A binder for this site on a nucleotidyltransferase domain-containing protein from Chloroflexota had to suit a mixed surface: a largely nonpolar helix face, a strand bearing both acidic and basic side chains, and the loops around them. Greasy patches, charges and backbone groups all lay close together. Every structure here was predicted, and every shift in binding was calculated from a modelled interface rather than measured.

Target sequence: MISPEKMAEYRRTAQKRQATAVAKLDERFALGQTIARELADLLRADFGAEQVFLFGSLTDRDLFHTRSDIDLAAWGIAEGRYLAAVAAVTGHQTAFSVDLVRLVETEGIAL

Starting nanobody, the first lead: QVQLQESGGGLVQAGGSLKLSCTASGLISSIKSMGWFRQIARKKREFVASIVVSSGSTNYLDSVKGRFIISRDDAKNTLYLQMNSLKPEDTAVYYCAAEVSRYRGGIPLEDLYWGQGTQVTVSS

Predicted starting complex, target first:
Amino acid sequence: MISPEKMAEYRRTAQKRQATAVAKLDERFALGQTIARELADLLRADFGAEQVFLFGSLTDRDLFHTRSDIDLAAWGIAEGRYLAAVAAVTGHQTAFSVDLVRLVETEGIAL
Amino acid sequence: QVQLQESGGGLVQAGGSLKLSCTASGLISSIKSMGWFRQIARKKREFVASIVVSSGSTNYLDSVKGRFIISRDDAKNTLYLQMNSLKPEDTAVYYCAAEVSRYRGGIPLEDLYWGQGTQVTVSS
Repeated sequence: MISPEKMAEYRRTAQKRQATAVAKLDERFALGQTIARELADLLRADFGAEQVFLFGSLTDRDLFHTRSDIDLAAWGIAEGRYLAAVAAVTGHQTAFSVDLVRLVETEGIAL
Repeated sequence: QVQLQESGGGLVQAGGSLKLSCTASGLISSIKSMGWFRQIARKKREFVASIVVSSGSTNYLDSVKGRFIISRDDAKNTLYLQMNSLKPEDTAVYYCAAEVSRYRGGIPLEDLYWGQGTQVTVSS
């Protein structure tokens, strides 16, 4: 039978491994948010984006996992510039996959 | 919703020409623009050319200007890329892409659809 002392040692080792994994995931979450801000700046500077929104799992640490994408939506990108903007944001770095949606003007309906 | 099928890739000598095709099917009326991207081995996909469906306005990667011609046949819903004066550095997998209108939660947005890719190899 495993002694109470050995069981306590096993629990401490498991807790340390979990804490390391959480810390690594926290670092990746922060990195993803930093990269998202860089991409938003690029979209505003080079593609005329007026507003850029982050969405998806980078908005909520509880939804975030190691394979999470950077999900961006942008207002103000001209119709003929969207595909070039996609190329720019996906080619910026390799740590994350990037998805970009172009928001379009809606016709208003009074409610 | 939209499917894209590429064809026309192959092996060609430097200085030669090749014409790629991409046929769109499904909700074709929702396509706002189409384009070509390429992926050189172990690198990120690179924009090559695009065309706006409504206006015919085109845009090109600087290194292909004057050599590549993007066009579209509206009746066949087919995108083309005429590639002339090919160089070994044009060797890549070429992907068709479409900017597609859709709604999410009542909000109109445009998103990207991809084909499966076609290999173009330019030998020296």

Residues were numbered sequentially along each chain, without an antibody numbering scheme.

The first mutant was Asp111Tyr, in the nanobody's CDR3, where the aspartate only grazed target Tyr82, Leu100 and Val101. By the model's reckoning, it was a far weaker binder than the current lead. No reliable pose emerged, perhaps because the ring was too bulky for the space between helix and strand. The change was dropped.

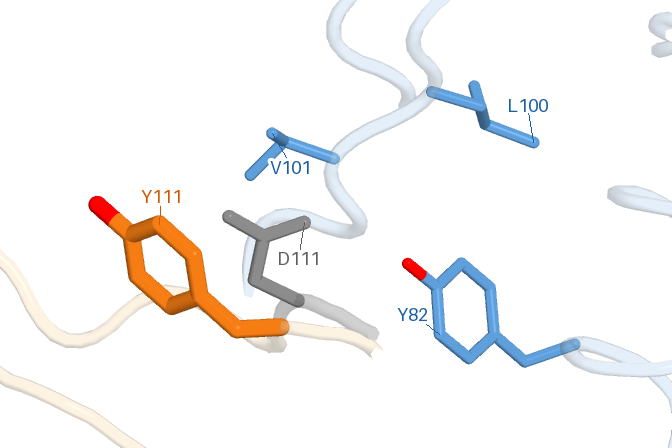
Asp111Tyr near target Tyr82, Leu100 and Val101, with the old side chain gray, the new one orange and target residues blue. Only one of the repeated predictions is pictured each time, with dashes for its possible hydrogen bonds; the text follows the consensus of the predictions, so the two can differ.

Ser50Thr altered a CDR2 serine that rested against Leu83 of the target helix. The prediction was that it bound worse, and it was not kept. Its placement was uncertain, so any reason was tentative, but threonine's extra methyl may have crowded a close fit.

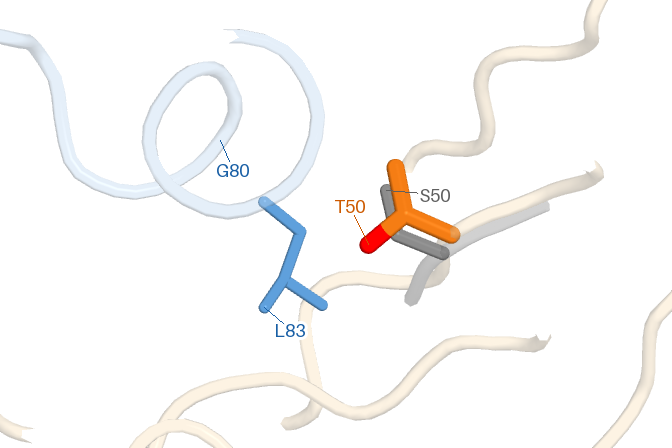
Ser50Thr with target Gly80 and Leu83.

Pro108Ala+Asp111Thr+Leu112Tyr reworked CDR3. Pro108 had packed on target Val104 and Thr106, Asp111 had skimmed the helix and strand, and Leu112 had lain against target Tyr82, Leu83 and Val86. In terms of predicted binding, this was neither a gain nor a loss. Ala108 made a backbone hydrogen bond with target Val104, Thr111 packed on target Val101, and Tyr112 gave up target Leu83 while hydrogen bonding to target Asp99. New contacts may have offset lost ones, and the lead stayed.

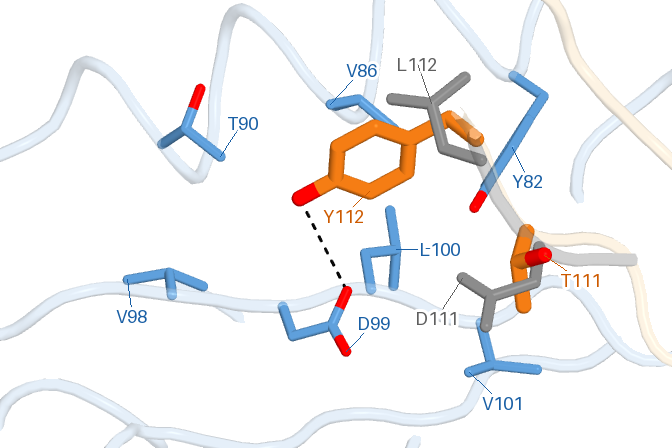
Leu112Tyr and Asp111Thr among target Tyr82, Val86, Asp99 and Val101.

Gly35Asp gave a side chain to a CDR1 position that just reached target Leu83. Computed binding strength seemed far lower than for the current lead, and the mutant was discarded. It had no dependable pose. Glycine probably left room for the target's leucine, whereas aspartate added bulk and a charge that would be costly to bury.

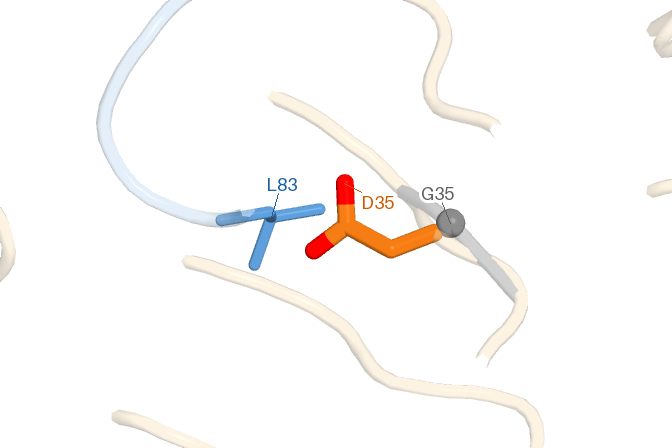
Gly35Asp, laid onto the earlier design's pose, beside target Leu83.

Asp111Pro returned to the CDR3 aspartate lying lightly against target Tyr82, Leu100 and Val101. With proline in place, the binder was predicted to underperform the lead badly, and it was set aside. The model found no convincing complex. Proline removes a backbone NH and restricts the chain, which may have distorted this stretch of the loop.

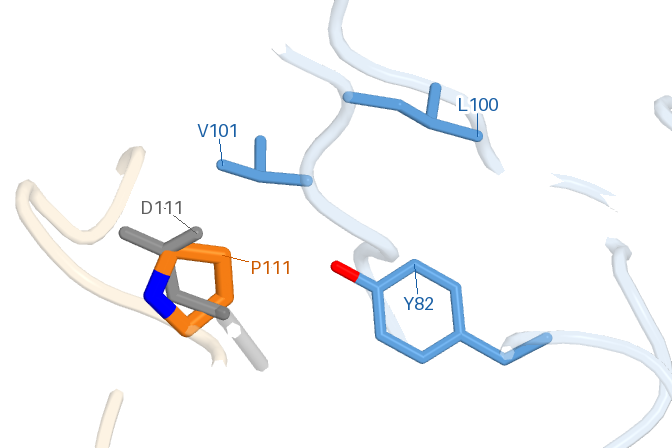
Asp111Pro near target Tyr82, Leu100 and Val101.

Gly35Ile+Glu99Ile changed both the glycine near target Leu83 and a CDR3 glutamate that packed on target Tyr82 and formed a salt bridge with target Arg102. The model rated it a much weaker binder, and it was dropped. No trustworthy pose was found. Crowding at position 35 and loss of the salt bridge were both plausible causes and could not be separated.

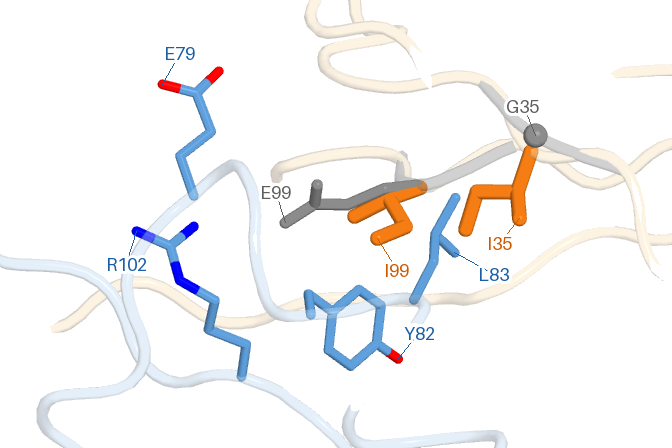
Glu99Ile and Gly35Ile, laid onto the earlier design's pose, with target Glu79, Tyr82, Leu83 and Arg102.

Ser33Ala removed a hydroxyl from a CDR1 residue at the margin of target Leu83. The mutant was expected to bind about as well as the lead and was not adopted. Alanine made the same faint contact, suggesting that the hydroxyl contributed little.

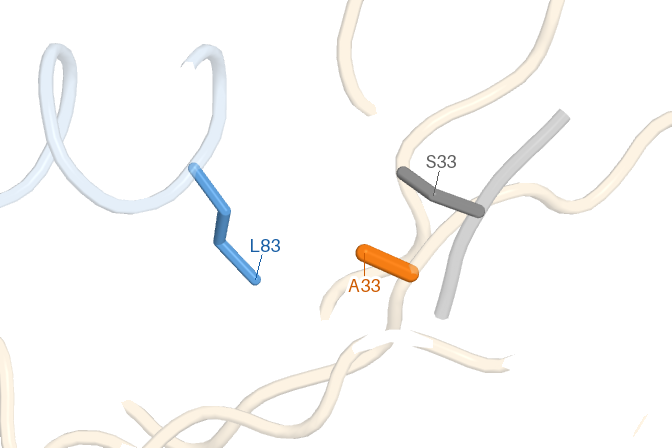
Ser33Ala beside target Leu83.

Glu110Thr replaced a well-connected CDR3 residue. The glutamate packed on target Arg102 and Val104, and held that arginine through both a salt bridge and a backbone-to-backbone hydrogen bond. For predicted binding, the change was an improvement, and it became the current lead. Threonine kept only the backbone bond, and nanobody Leu112 slipped off target Leu83, so the contacts alone did not explain the gain. Threonine favors extended backbone, however, and may have steadied the pairing with the target strand.

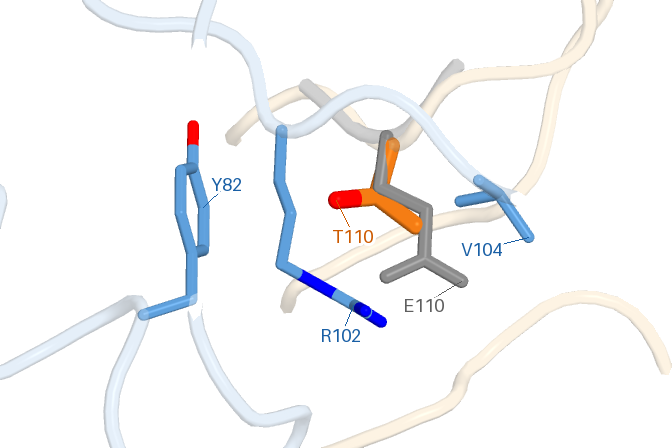
Glu110Thr with target Tyr82, Arg102 and Val104.

Asp111Thr was then tried alone. In this lead, the aspartate sat near the like charge of target Asp99. Modelled binding strength seemed level with the lead, which was retained. Threonine removed the charge pairing and brushed target Tyr82 and Val101, so any repulsion had apparently been minor.

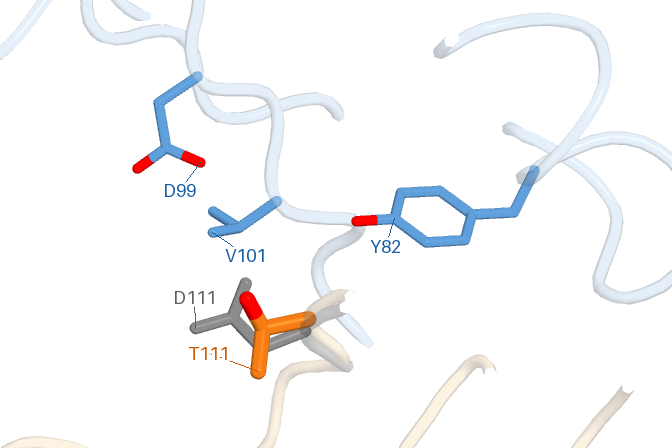
Asp111Thr near target Tyr82, Asp99 and Val101.

Pro108Lys changed the CDR3 proline, which now hydrogen bonded through its backbone to target Val104 while packing on target Val104 and Thr106. With lysine in place, the binder matched the lead in the model and was not carried forward. Lysine kept target Val104 and exchanged Thr106 for packing and a backbone bond with Glu105. The backbone seemed to matter more here than the side chain.

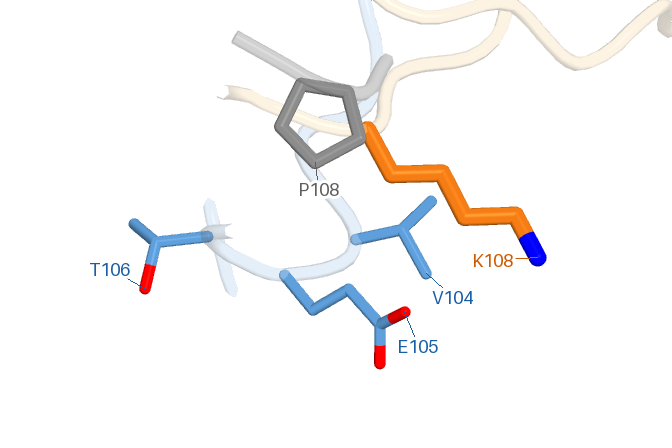
Pro108Lys with target Val104, Glu105 and Thr106.

Ser50Tyr+Ile107Leu altered the serine against target Leu83 and a CDR3 isoleucine in slight contact with target Leu103. By the model's estimate, this was a far weaker binder, and it was dropped. It could not be placed reliably. A ring at position 50 was the likelier culprit, since even threonine had been unfavorable there, but Leu107 was not tested alone.

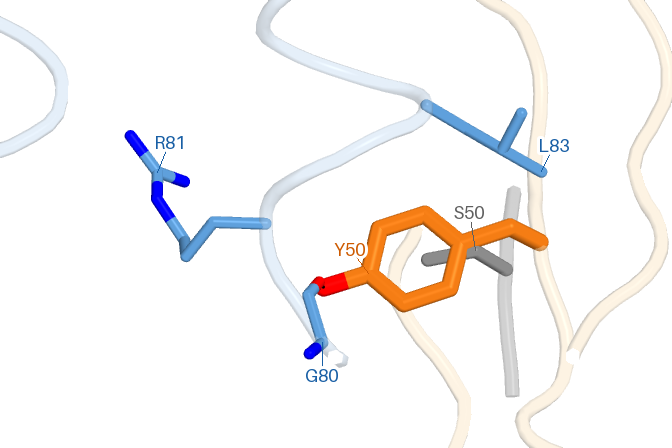
Ser50Tyr near target Gly80, Arg81 and Leu83.

Thr110Asp put an acid back at the position whose backbone paired with target Arg102. The calculation had it binding worse, so threonine stayed. Aspartate kept the backbone bond, restored the salt bridge and added a hydrogen bond involving the backbone to target Tyr82, while nanobody Val52 lost target Glu79. Both acids had now ranked below threonine despite their salt bridges, perhaps because shedding water from a carboxylate cost more than the pairing returned.

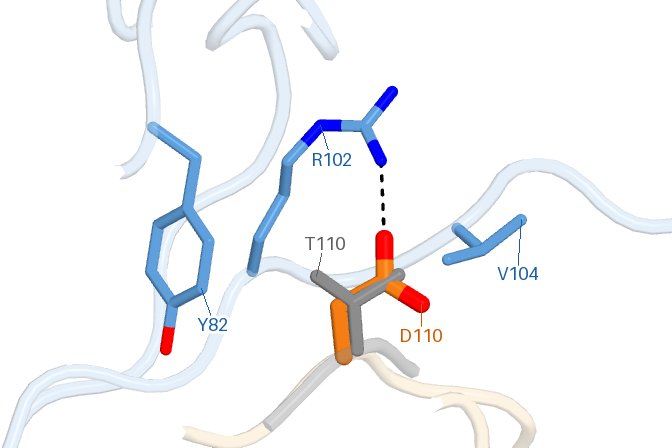
Thr110Asp with target Tyr82, Arg102 and Val104.

Ser101Leu enlarged a CDR3 residue that had no consistent contact with the target. In predicted binding it was a step forward, and it became the current lead. Leucine packed on target Val104, probably helping by covering nonpolar surface that serine had not reached.

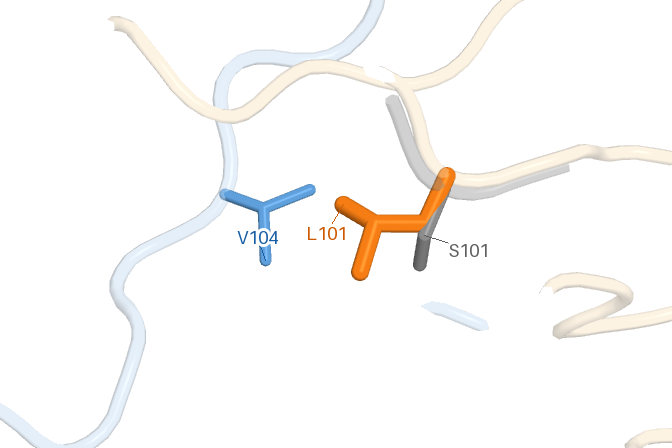
Ser101Leu beside target Val104.

Val52Arg+Glu99Phe+Thr110Tyr came next. Val52, in CDR2, packed on target Glu79. Glu99 lay near that same acid while engaging target Tyr82 and Arg102, and Thr110 paired with the backbone of target Arg102. Predicted binding strength appeared far lower than for the lead, and the mutant was discarded. No credible pose remained. Added bulk or the lost salt bridge could have been responsible, but no single change could be blamed.

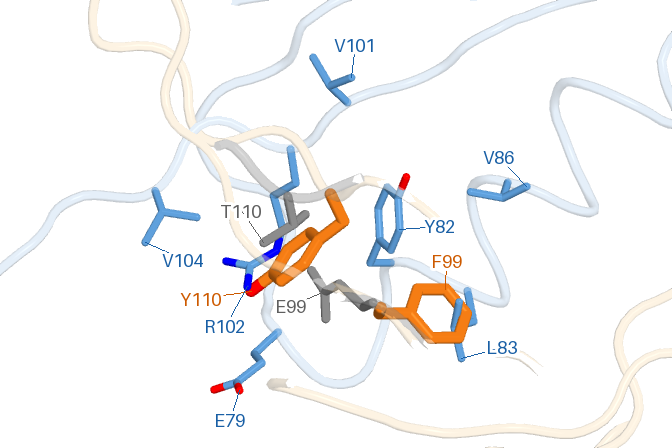
Thr110Tyr and Glu99Phe, laid onto the earlier design's pose, among target Glu79, Tyr82, Leu83, Arg102 and Val104.

Thr110Lys placed a base on the backbone segment bonded to target Arg102. With this change, the binder fell far short of the lead in the model and was not kept. Its pose was unresolved. A long, positive side chain beside the target's arginine probably brought repulsion and disturbed the pairing.

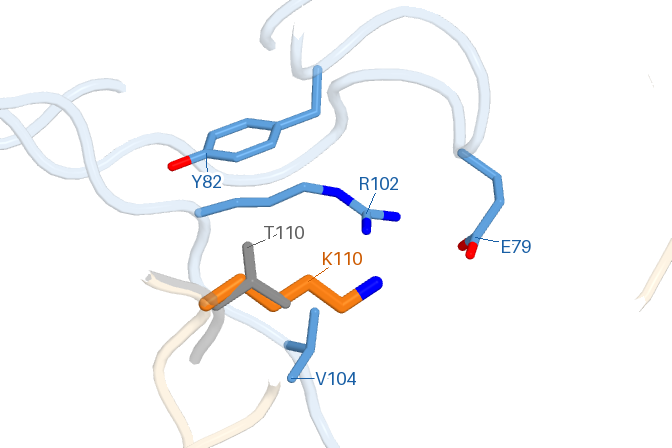
Thr110Lys near target Glu79, Tyr82, Arg102 and Val104.

Lys32Tyr+Asp111Thr changed a CDR1 lysine that packed on target Glu79, along with the aspartate grazing target Tyr82 and Val101. The model judged it a stronger binder, and it became the current lead. Tyr32 packed on target Val104, which nanobody Leu101 no longer did, and Thr111 remained in light contact. Nanobody Ser55 gained a hydrogen bond to target Glu79, nanobody Val52 and Glu99 lost their proximity to that acid, and nanobody Leu112 regained target Leu83. Asp111Thr had been neutral on an earlier lead, which pointed toward the tyrosine and its rearrangement, though Lys32Tyr was never tested alone.

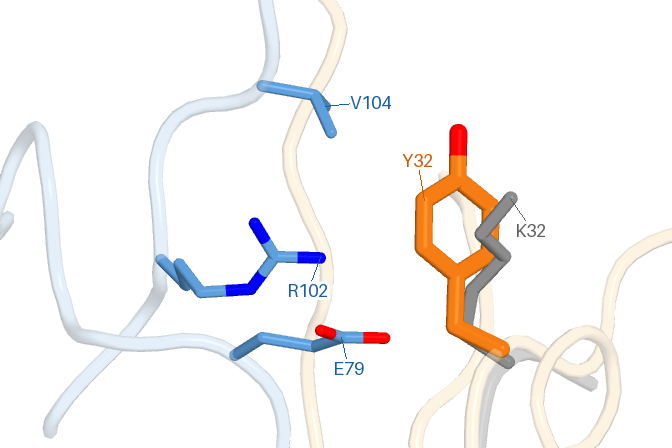
Lys32Tyr with target Glu79, Arg102 and Val104.

Ala97Leu+Arg104Lys altered CDR3 residues that lightly touched target Leu83 and Phe55, respectively. The pair was predicted to bind worse and was dropped. Leu97 gained no real packing, and Lys104 had no stable contact. Nanobody Phe37 reached target Val86, but nanobody Leu109 lost target Val101. The loop may have shifted against the strand, through either change.

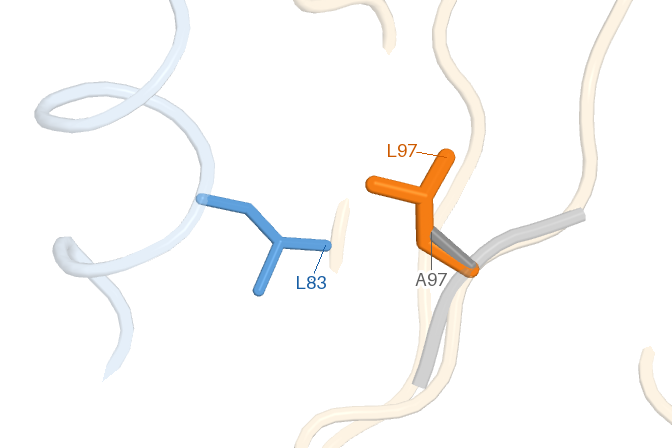
Ala97Leu beside target Leu83.

Ser50Ala+Leu109Val+Leu112Val made each of its side chains smaller. Ser50 had packed on target Leu83 and hydrogen bonded to the backbone of target Gly80. Leu109 had covered target Val101 and Leu103, and Leu112 had covered target Tyr82, Leu83 and Val86. In terms of modelled binding, this was an improvement, and it became the current lead. Ala50 only brushed the target and Val109 kept target Val101. Val112 still packed on target Leu83 and Val86, and its backbone hydrogen bonded to target Tyr82. Elsewhere, nanobody Asn59 gained a hydrogen bond to target Arg81, and nanobody Arg104 formed a salt bridge with target Asp99. Less bulk may have let the surfaces settle together, although the credit belonged to the set.

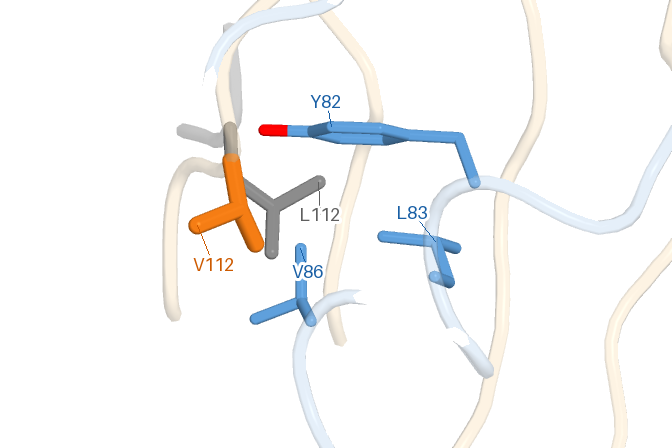
Leu112Val with target Tyr82, Leu83 and Val86.

Thr111Ser removed a methyl from the residue skimming target Tyr82, Asp99, Leu100 and Val101. Computed binding strength seemed unchanged, and threonine was retained. Serine still grazed target Tyr82 and Val101, consistent with a position that tolerated small polar residues without gaining much from them.

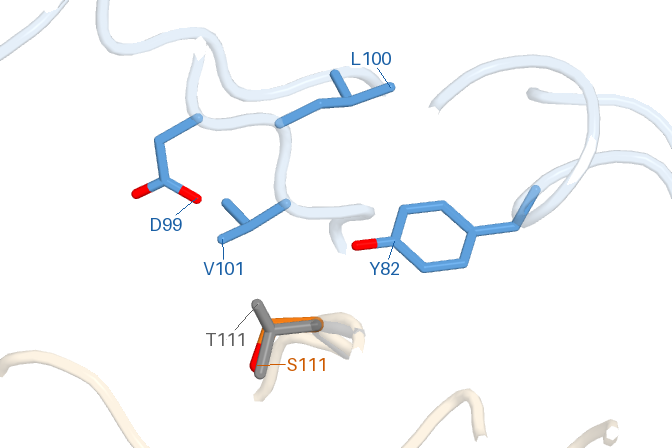
Thr111Ser near target Tyr82, Asp99, Leu100 and Val101.

The best design carried Lys32Tyr+Ser50Ala+Ser101Leu+Leu109Val+Glu110Thr+Asp111Thr+Leu112Val. It was predicted to bind far better than the starting nanobody, and its interface was modelled with confidence.

Final sequence: QVQLQESGGGLVQAGGSLKLSCTASGLISSIYSMGWFRQIARKKREFVAAIVVSSGSTNYLDSVKGRFIISRDDAKNTLYLQMNSLKPEDTAVYYCAAEVLRYRGGIPVTTVYWGQGTQVTVSS

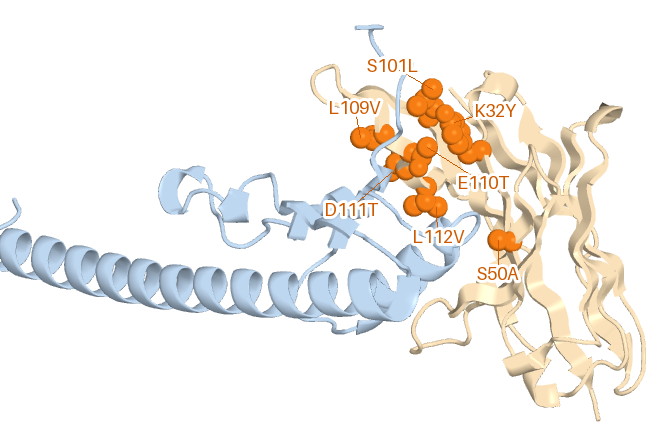
The whole final complex, with the target pale blue, the binder pale orange and side chains that differ from the start shown as orange spheres.

Overall, the predictions favored nonpolar cover for the target helix and backbone pairing along the target strand. Nanobody framework residues Phe37 and Phe47, together with Val112, covered target Leu83, Ala84, Val86 and Ala87. Nanobody Pro108 and Thr110 bonded to the backbones of target Val104 and Arg102, with Val109 resting on target Val101. Threonine was the preferred residue at position 110, where it also made a further hydrogen bond to target Arg102. Target Val104 suited a large hydrophobic partner, first nanobody Leu101 and later Tyr32. Polar contacts completed the modelled interface: nanobody Glu99 with target Arg102, Arg104 with target Asp99, Ser55 with target Glu79, and Asn59 with target Gly80 and Arg81.

The predictions favored keeping nanobody positions 35 and 50 very small beside target Leu83, and position 111 small and polar. They went against tyrosine or proline at 111 and against charge at 110, especially positive charge. Nanobody Glu99 looked worth keeping, though it was only ever replaced alongside other changes. An added salt bridge or hydrogen bond did not by itself ensure better predicted binding.